# Designing a nanobody against a bacterial macro domain protein

The target is a bacterial macro domain-containing protein, possibly just one domain of it: MLERIEVTAGDLLAAPVDAIVNAANERLHHGGGLARAIASAAGPELVRESREIGFVPTGQAVATTAGRLPQRYVLHTPGPLWRGGGEGEPELLADCHRSVVALAAQLGARSLALPAISTGIFGYPVGLAAEVAVPATAEALARHPEVERVRFCLREAEAHQAFARALSAARGQTP

The starting design is a nanobody of 113 residues: QVQLQESGGGLVQAGGSLRLSCAASGNPSSFAIIGWYRQAPGKEREFVAAITSNGKTDYADSVKGRFTISRDNAKNTVYLQMNSLKPEDTAVYYCASITVNYWGQGTQVTVSS

This is the structural model for those sequences.
Amino acid sequence: MLERIEVTAGDLLAAPVDAIVNAANERLHHGGGLARAIASAAGPELVRESREIGFVPTGQAVATTAGRLPQRYVLHTPGPLWRGGGEGEPELLADCHRSVVALAAQLGARSLALPAISTGIFGYPVGLAAEVAVPATAEALARHPEVERVRFCLREAEAHQAFARALSAARGQTP
Amino acid sequence: QVQLQESGGGLVQAGGSLRLSCAASGNPSSFAIIGWYRQAPGKEREFVAAITSNGKTDYADSVKGRFTISRDNAKNTVYLQMNSLKPEDTAVYYCASITVNYWGQGTQVTVSS
């Protein structure tokens, strides 16, 4: 399962995968950050579908079409708002990764691309997020062999380095 | 709210064909992603095929080349054309709206040797 995870510097919205993951809020209001970029590129069908869904609890995931994006689906997951780490944020972030992998399997999607969930305006420190995200994704992939590949598409150097270090650590490699 | 009505199941000999239908009603966004799933006796429900409102499709490896999912947006209906049927295809087939996580009642498909 760790062999099915990769970290790249590529553009999430252009990733050659079946589904991409949106770091959403619970109301699916795609007004800022990555969510705005996804909604703008996908177009109005994704926005209407999001309104029909209406609400997604933090740690869960739902699917919309990808509209004008090249992928088949967008998987929306609300990550935790960072409040210092004592409010259950690590477990909620792990749940996001479990939820999107399970949903991909349910949809017959064999490949996913993810951002660093909660590390933008939600404030999750990127190093800590990587230490949760990578193991949670590996655990979920073990349960869903039909999901063949997960990419963390991370353009910013700090995020890329943090996730690359977390992947190396999960594989038992000493940095 | 979304309503899904499956039809077209039945008994067929190996090598034969069936066409399943899933008629949907409700908000159009509620059936933007429709999937077919199946559950054989003693097995877990498995993915068969999915189609988006703009016609993008996905198939399980076990049915690629034999099954075709399609949709008629004017009738709000999704079809599963099942060709070259095998006894292993015997199952209850469900359609589901993935967007709002709503499932039909299921229709039995039985493929005899």

The site spans helical target residues (R48, E49, E52, I53, Q106, L107), strands (A63 to T65, Y73) and loops carrying R72 and R110. At the start, the nanobody's CDR1 lies against target E49 and E52, with its I33 on the strands. CDR2 reaches the target's loop arginines, CDR3 rests on target I53 and L107, and the framework contacts target Q106 to G108 and R110.

Both chains are numbered sequentially, without an antibody scheme. All structures and binding effects here are predicted by computation, and none is measured. Each trial places mutations in the nanobody's parent sequence, meaning the best design so far.

## CDR1 and CDR3 beside the helix

What does F31H/T99N/V100I do to the starting design?

The variant is expected to be a stronger binder, and it becomes the parent sequence. Position 31 in CDR1 has no lasting target contact before or after. In CDR3, T99 sits against target I53, whereas N99 only grazes I53 and A63. The larger I100 just reaches target E52 and I53. These faint contacts do not explain the gain or single out one mutation.

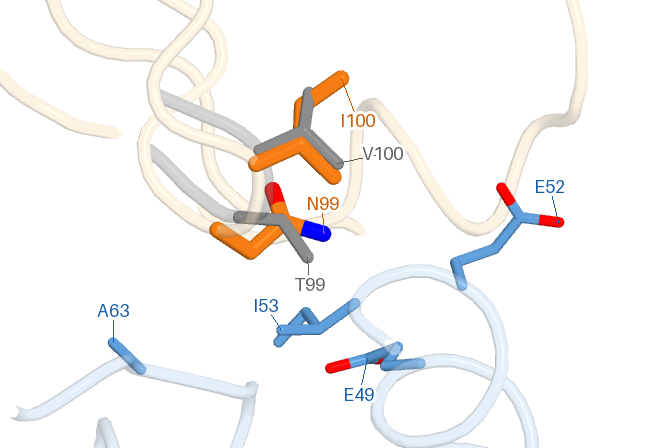
T99N/V100I near target E49, E52, I53 and A63, with old side chains gray, new ones orange and target residues blue. In every panel, a dashed line is a polar contact in that particular model; a bond that most other predictions lack is treated as absent in the text.

How does A32G in CDR1 fare?

It is expected to make a stronger binder and is carried forward. The alanine rests on target E49, while glycine merely brushes E49 and T65. Other nanobody residues gain, however: I33 meets target T65, N54 hydrogen-bonds to the backbone of target G67, and N99 to target E49. Removing the methyl group may let the loops settle closer.

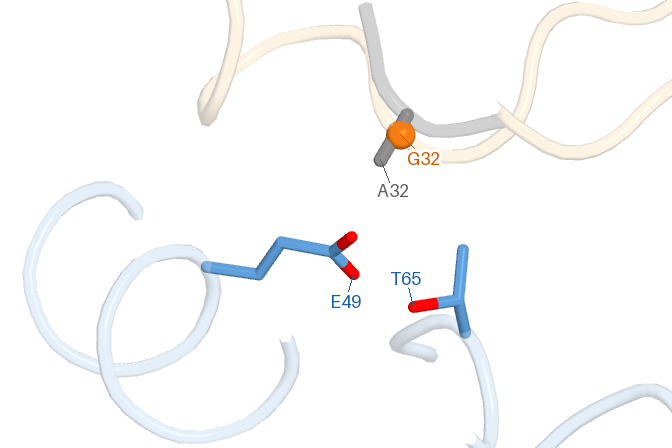
A32G beside target E49 and T65.

## CDR2 along the strands and arginines

What happens with A50M?

A far weaker binder is expected, so the parent sequence stays. A50, at the base of CDR2, only skims target Y73, and with methionine the complex cannot be modelled reliably. There is probably too little room for a long side chain.

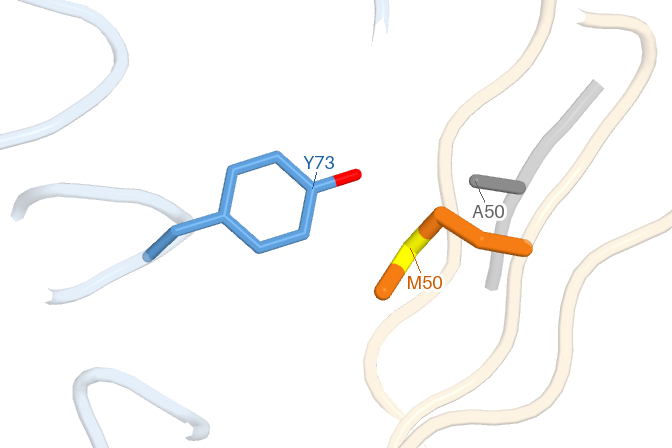
A50M next to target Y73.

What comes of T57W/Y59E?

This pair is expected to give a stronger binder and joins the parent sequence. T57's backbone hydrogen bond to target R72 gives way to a light touch from tryptophan, and position 59 stays at the fringe of target R110. Between them, nanobody D58 regains the salt bridge to R110 that it has in the starting design. That may outweigh two further losses, S29's contact with target E52 and N99's bond to the backbone of target A63. Neither mutation can be credited alone.

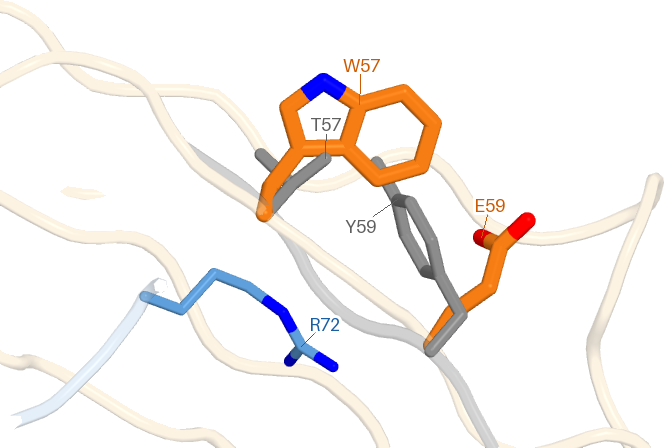
T57W/Y59E beside target R72.

And if E59D shortens that acid?

The variant is expected to be about as strong a binder as the parent sequence, which keeps E59. Aspartate's backbone forms a hydrogen bond with target R110, which the glutamate hardly reaches, but nanobody K64 now sits near that same positive charge. The attraction and repulsion may cancel.

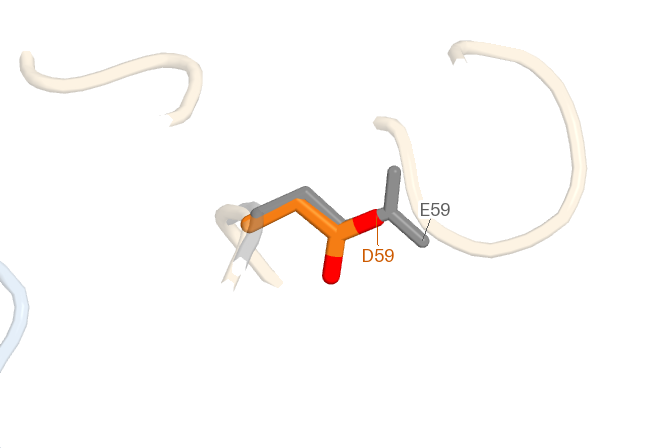
E59D, with no target residue near enough to be drawn.

## CDR3 and the central patch

How does CDR3 respond to I98L/N99E/I100Y?

The result is expected to be a much weaker binder and is set aside. L98 keeps the contact with target L107 and adds Q106, while Y100 lies more fully on target E52 and I53. But E99 replaces a hydrogen bond to target E49 with a nearby like charge, and CDR1 loses its N27 contacts with target E52 and its S29 contact with target R48. Repulsion is a plausible cause, though this trial does not isolate it.

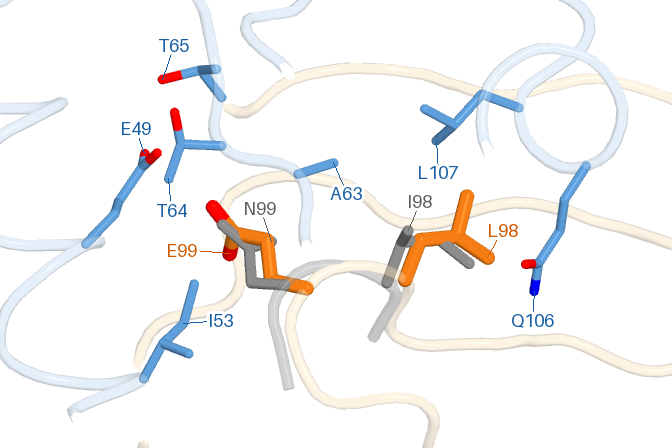
I98L/N99E among target E49, I53, T64, Q106 and L107.

What follows from I33E/N99R?

Here a far weaker binder is expected, with no dependable model of the complex, and the parent sequence stands. Its I33 covers target A63, T64, T65 and Y73, where burying a charge would probably be costly. Arginine at 99 could in principle complement target E49, but may be too long for asparagine's place. Either mutation could be responsible.

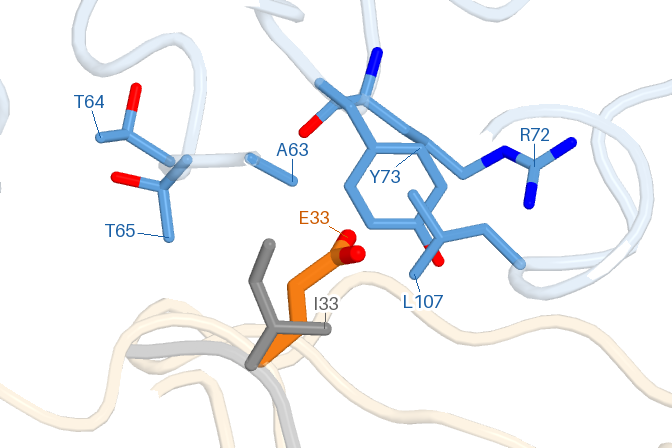
I33E overlaid on the parent pose, near target A63 to T65 and Y73.

Where does G32N/A50G/N99D lead?

It leads to a design expected to be a much weaker binder, which has no reliable pose and is not kept. N32 restores bulk near target E49 and T65, G50 removes the methyl beside target Y73, and D99 turns a hydrogen-bond partner of target E49 into an acid. Their separate effects are unknown.

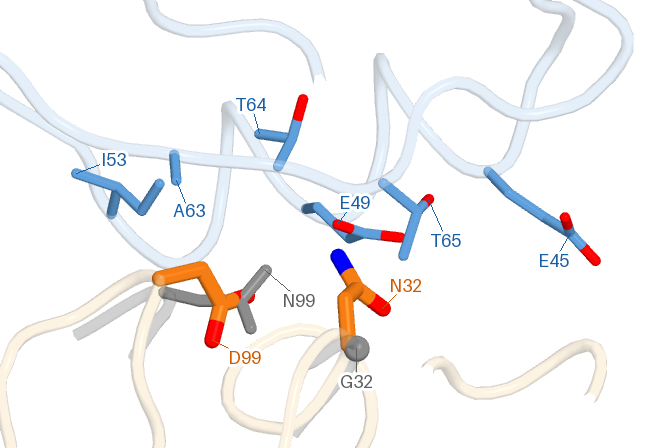
G32N/N99D overlaid on the parent pose, near target E49, I53 and T65.

What is the effect of T52S/I98P?

The nanobody is expected to be a far weaker binder, and both mutations are dropped. In the parent sequence, T52 lies against target T65 and Y73, and I98 against target L107. The variant docks differently, with S52 grazing target P57 and P98 making no lasting contact. Lost nonpolar surface, or proline's constraint on the CDR3 backbone, may undo the original fit.

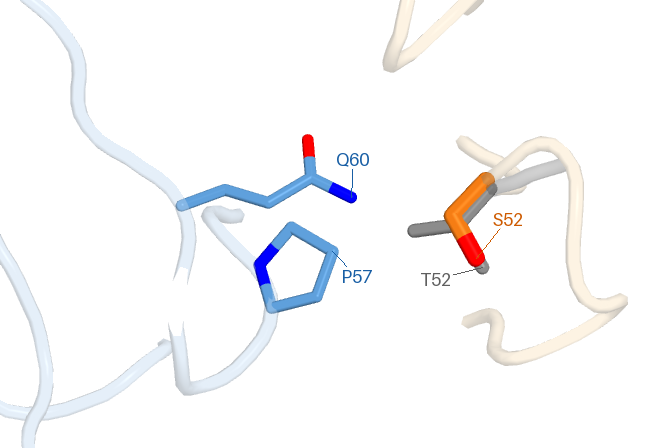
T52S near target P57 and Q60, with the parent overlaid on the new pose.

## CDR2 and its partners across the interface

How does H31Y/D58N compare with the parent sequence?

It is expected to be a weaker binder and is not adopted. Position 31 still has no stable target contact. N58 stays against target R72 but exchanges the salt bridges to R72 and R110 for hydrogen bonds to target Y73 and the backbone of L107 and G108. Nanobody S53, N54 and K56 also gain hydrogen bonds, while N27 leaves target E52 and S29 leaves target E49. The added bonds apparently do not make up for the losses, although H31Y may contribute too.

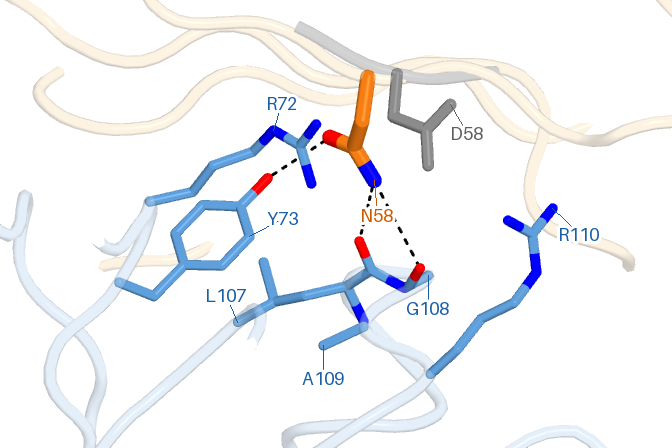
D58N among target R72, Y73, L107, G108 and R110.

What about S53Y/I98N?

A much weaker binder is expected, and the parent sequence is retained. No trustworthy pose emerges. S53 in CDR2 lightly touches target E49 and T65, where a tyrosine ring may not fit, and N98 substitutes a polar amide for the hydrocarbon that meets target L107. Either could disrupt docking.

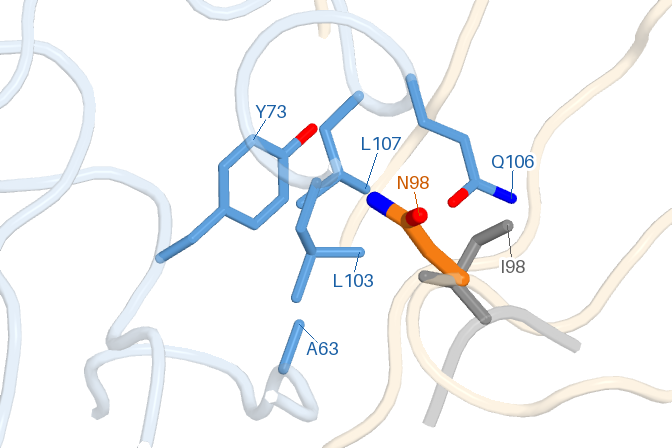
I98N overlaid on the parent pose, near target L103, Q106 and L107.

What does S53N/N54E do to CDR2?

This version is expected to be a far weaker binder and is left behind. Neither new residue stays in contact with the target, so S53's slight contacts and N54's hydrogen bond to the backbone of target G67 both disappear. Unlike asparagine, a glutamate side chain normally cannot donate a hydrogen bond, which may be part of the problem.

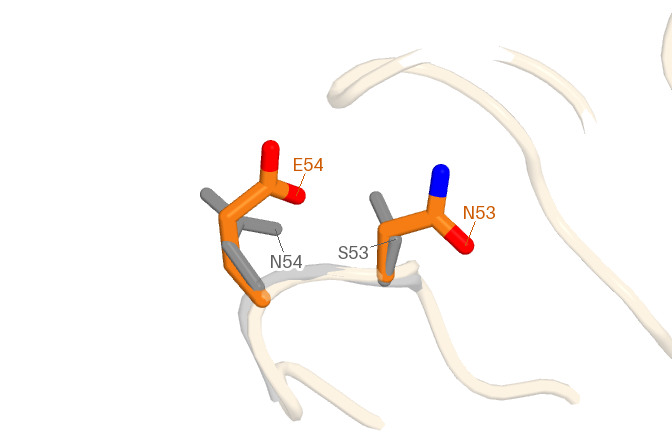
S53N/N54E with the parent overlaid on the new pose and no target residue near enough to be drawn.

How does G32H/D58E turn out?

The expectation is a much weaker binder, so the parent sequence is unchanged. H32 reaches further than glycine, resting on target E49 and hydrogen-bonding to E52, but nanobody N27 loses E52 and S29 loses target R48. E58 keeps the salt bridge to target R110 and still touches R72, though without bridging to it. Histidine may displace CDR1, and the longer acid may fit the arginine pair poorly.

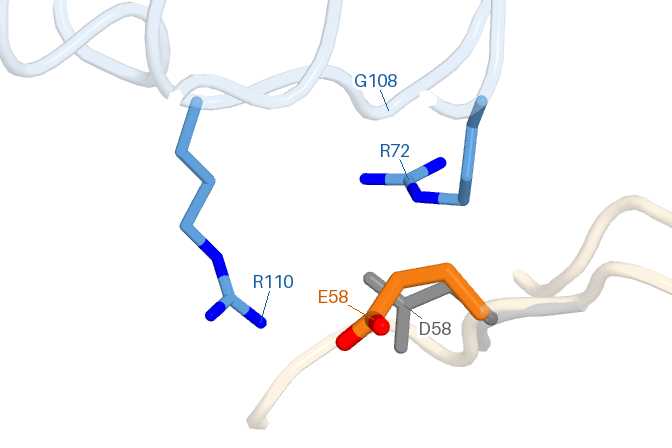
D58E beside target R72, G108 and R110.

## Contacts across all three loops

What happens under S30I/I33V/K56V?

The design is expected to be a far weaker binder, yields no reliable complex and is discarded. In the parent sequence, S30 hydrogen-bonds to target E52, I33 covers the target strands, and K56 lies along target R72 while bonding to the backbone of L69, P70 and Q71. The replacements remove two polar side chains and shorten the central nonpolar one, so the blame cannot be assigned.

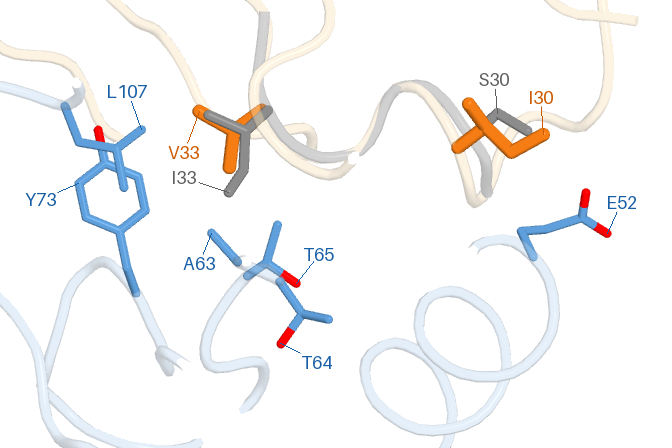
S30I/I33V overlaid on the parent pose, near target E52, A63 to T65 and Y73.

What does S29R change in CDR1?

With arginine, the nanobody is expected to be a weaker binder, so serine stays. S29 fits against target R48 and E49, whereas R29 keeps only R48 and places a positive charge beside it. Although this helix carries acids, the immediate neighbour is basic and probably repels the new side chain.

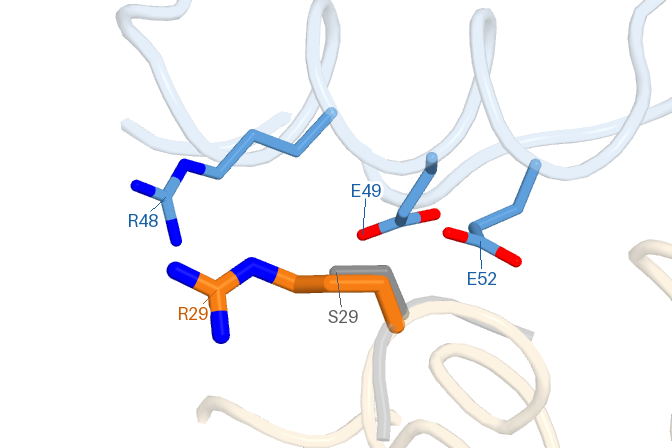
S29R near target R48, E49 and E52.

What results from N99I in CDR3?

Neither a stronger nor a weaker binder is expected, and the parent sequence keeps N99. Isoleucine gives up the hydrogen bond to target E49 but nestles against E49, I53 and T64, while nanobody S29 loses contact with E49. Nonpolar contact seems able to stand in for the bond.

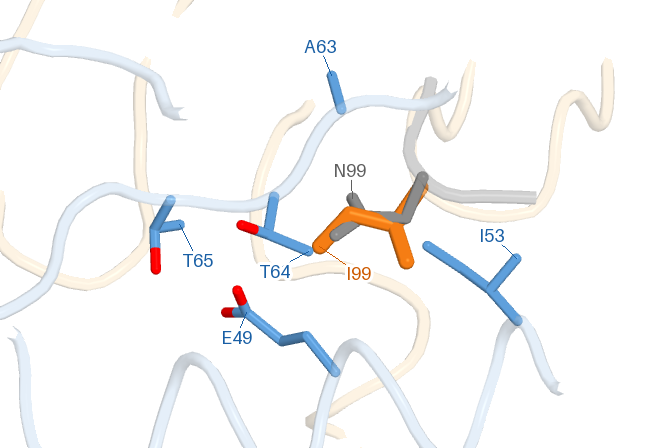
N99I among target E49, I53 and T64.

How does the nanobody fare with D58Y?

It is expected to be a far weaker binder, and D58 is retained. The aspartate bridges target R72 and R110, whereas tyrosine ends up on target F55 and P57 in a different pose. As the only mutation here, it suggests that a small acid at this position helps hold the nanobody in place, though the ring's bulk may also matter.

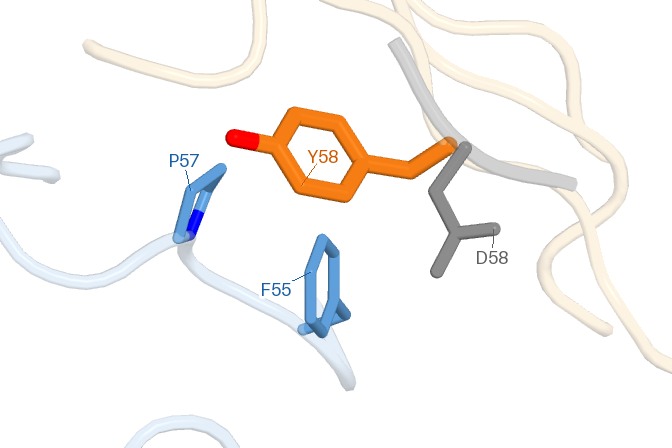
D58Y near target F55 and P57, with the parent overlaid on the new pose.

## The whole interface

The best design carries F31H/A32G/T57W/Y59E/T99N/V100I. It is expected to be a far stronger binder than the starting design, and its interface is modelled with confidence.

Its sequence is: QVQLQESGGGLVQAGGSLRLSCAASGNPSSHGIIGWYRQAPGKEREFVAAITSNGKWDEADSVKGRFTISRDNAKNTVYLQMNSLKPEDTAVYYCASININYWGQGTQVTVSS

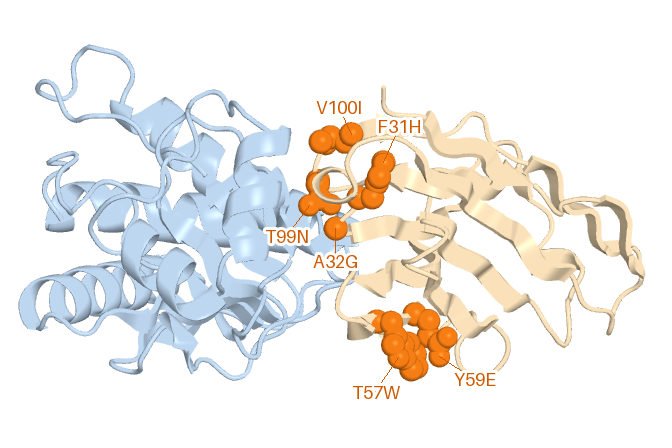
The final complex, with the target pale blue, the nanobody pale orange and side chains that differ from the start as orange spheres.

The predictions favor a nonpolar centre, with nanobody I33 and T52 on the target strands and I98 and F47 on target L107. These rest on modelled contacts and combined mutations, so their individual importance is uncertain. Small residues are favored nearby: glycine at 32 and alanine at 50.

Around that centre, the models favor nanobody D58 facing target R72 and R110, supported by D61. Polar N27 and S30 meet target E52, while N54, K56 and Y37 bond to the target backbone. Position 99 accepts neutral asparagine or isoleucine, and 59 accepts either acid.

The predictions argue against methionine at 50, tyrosine at 58 and a positive charge at 29 beside target R48. More tentatively, they discourage bulk at 32, charge at 33 or 99, and new contacts that come at the cost of CDR1's hold on target E52.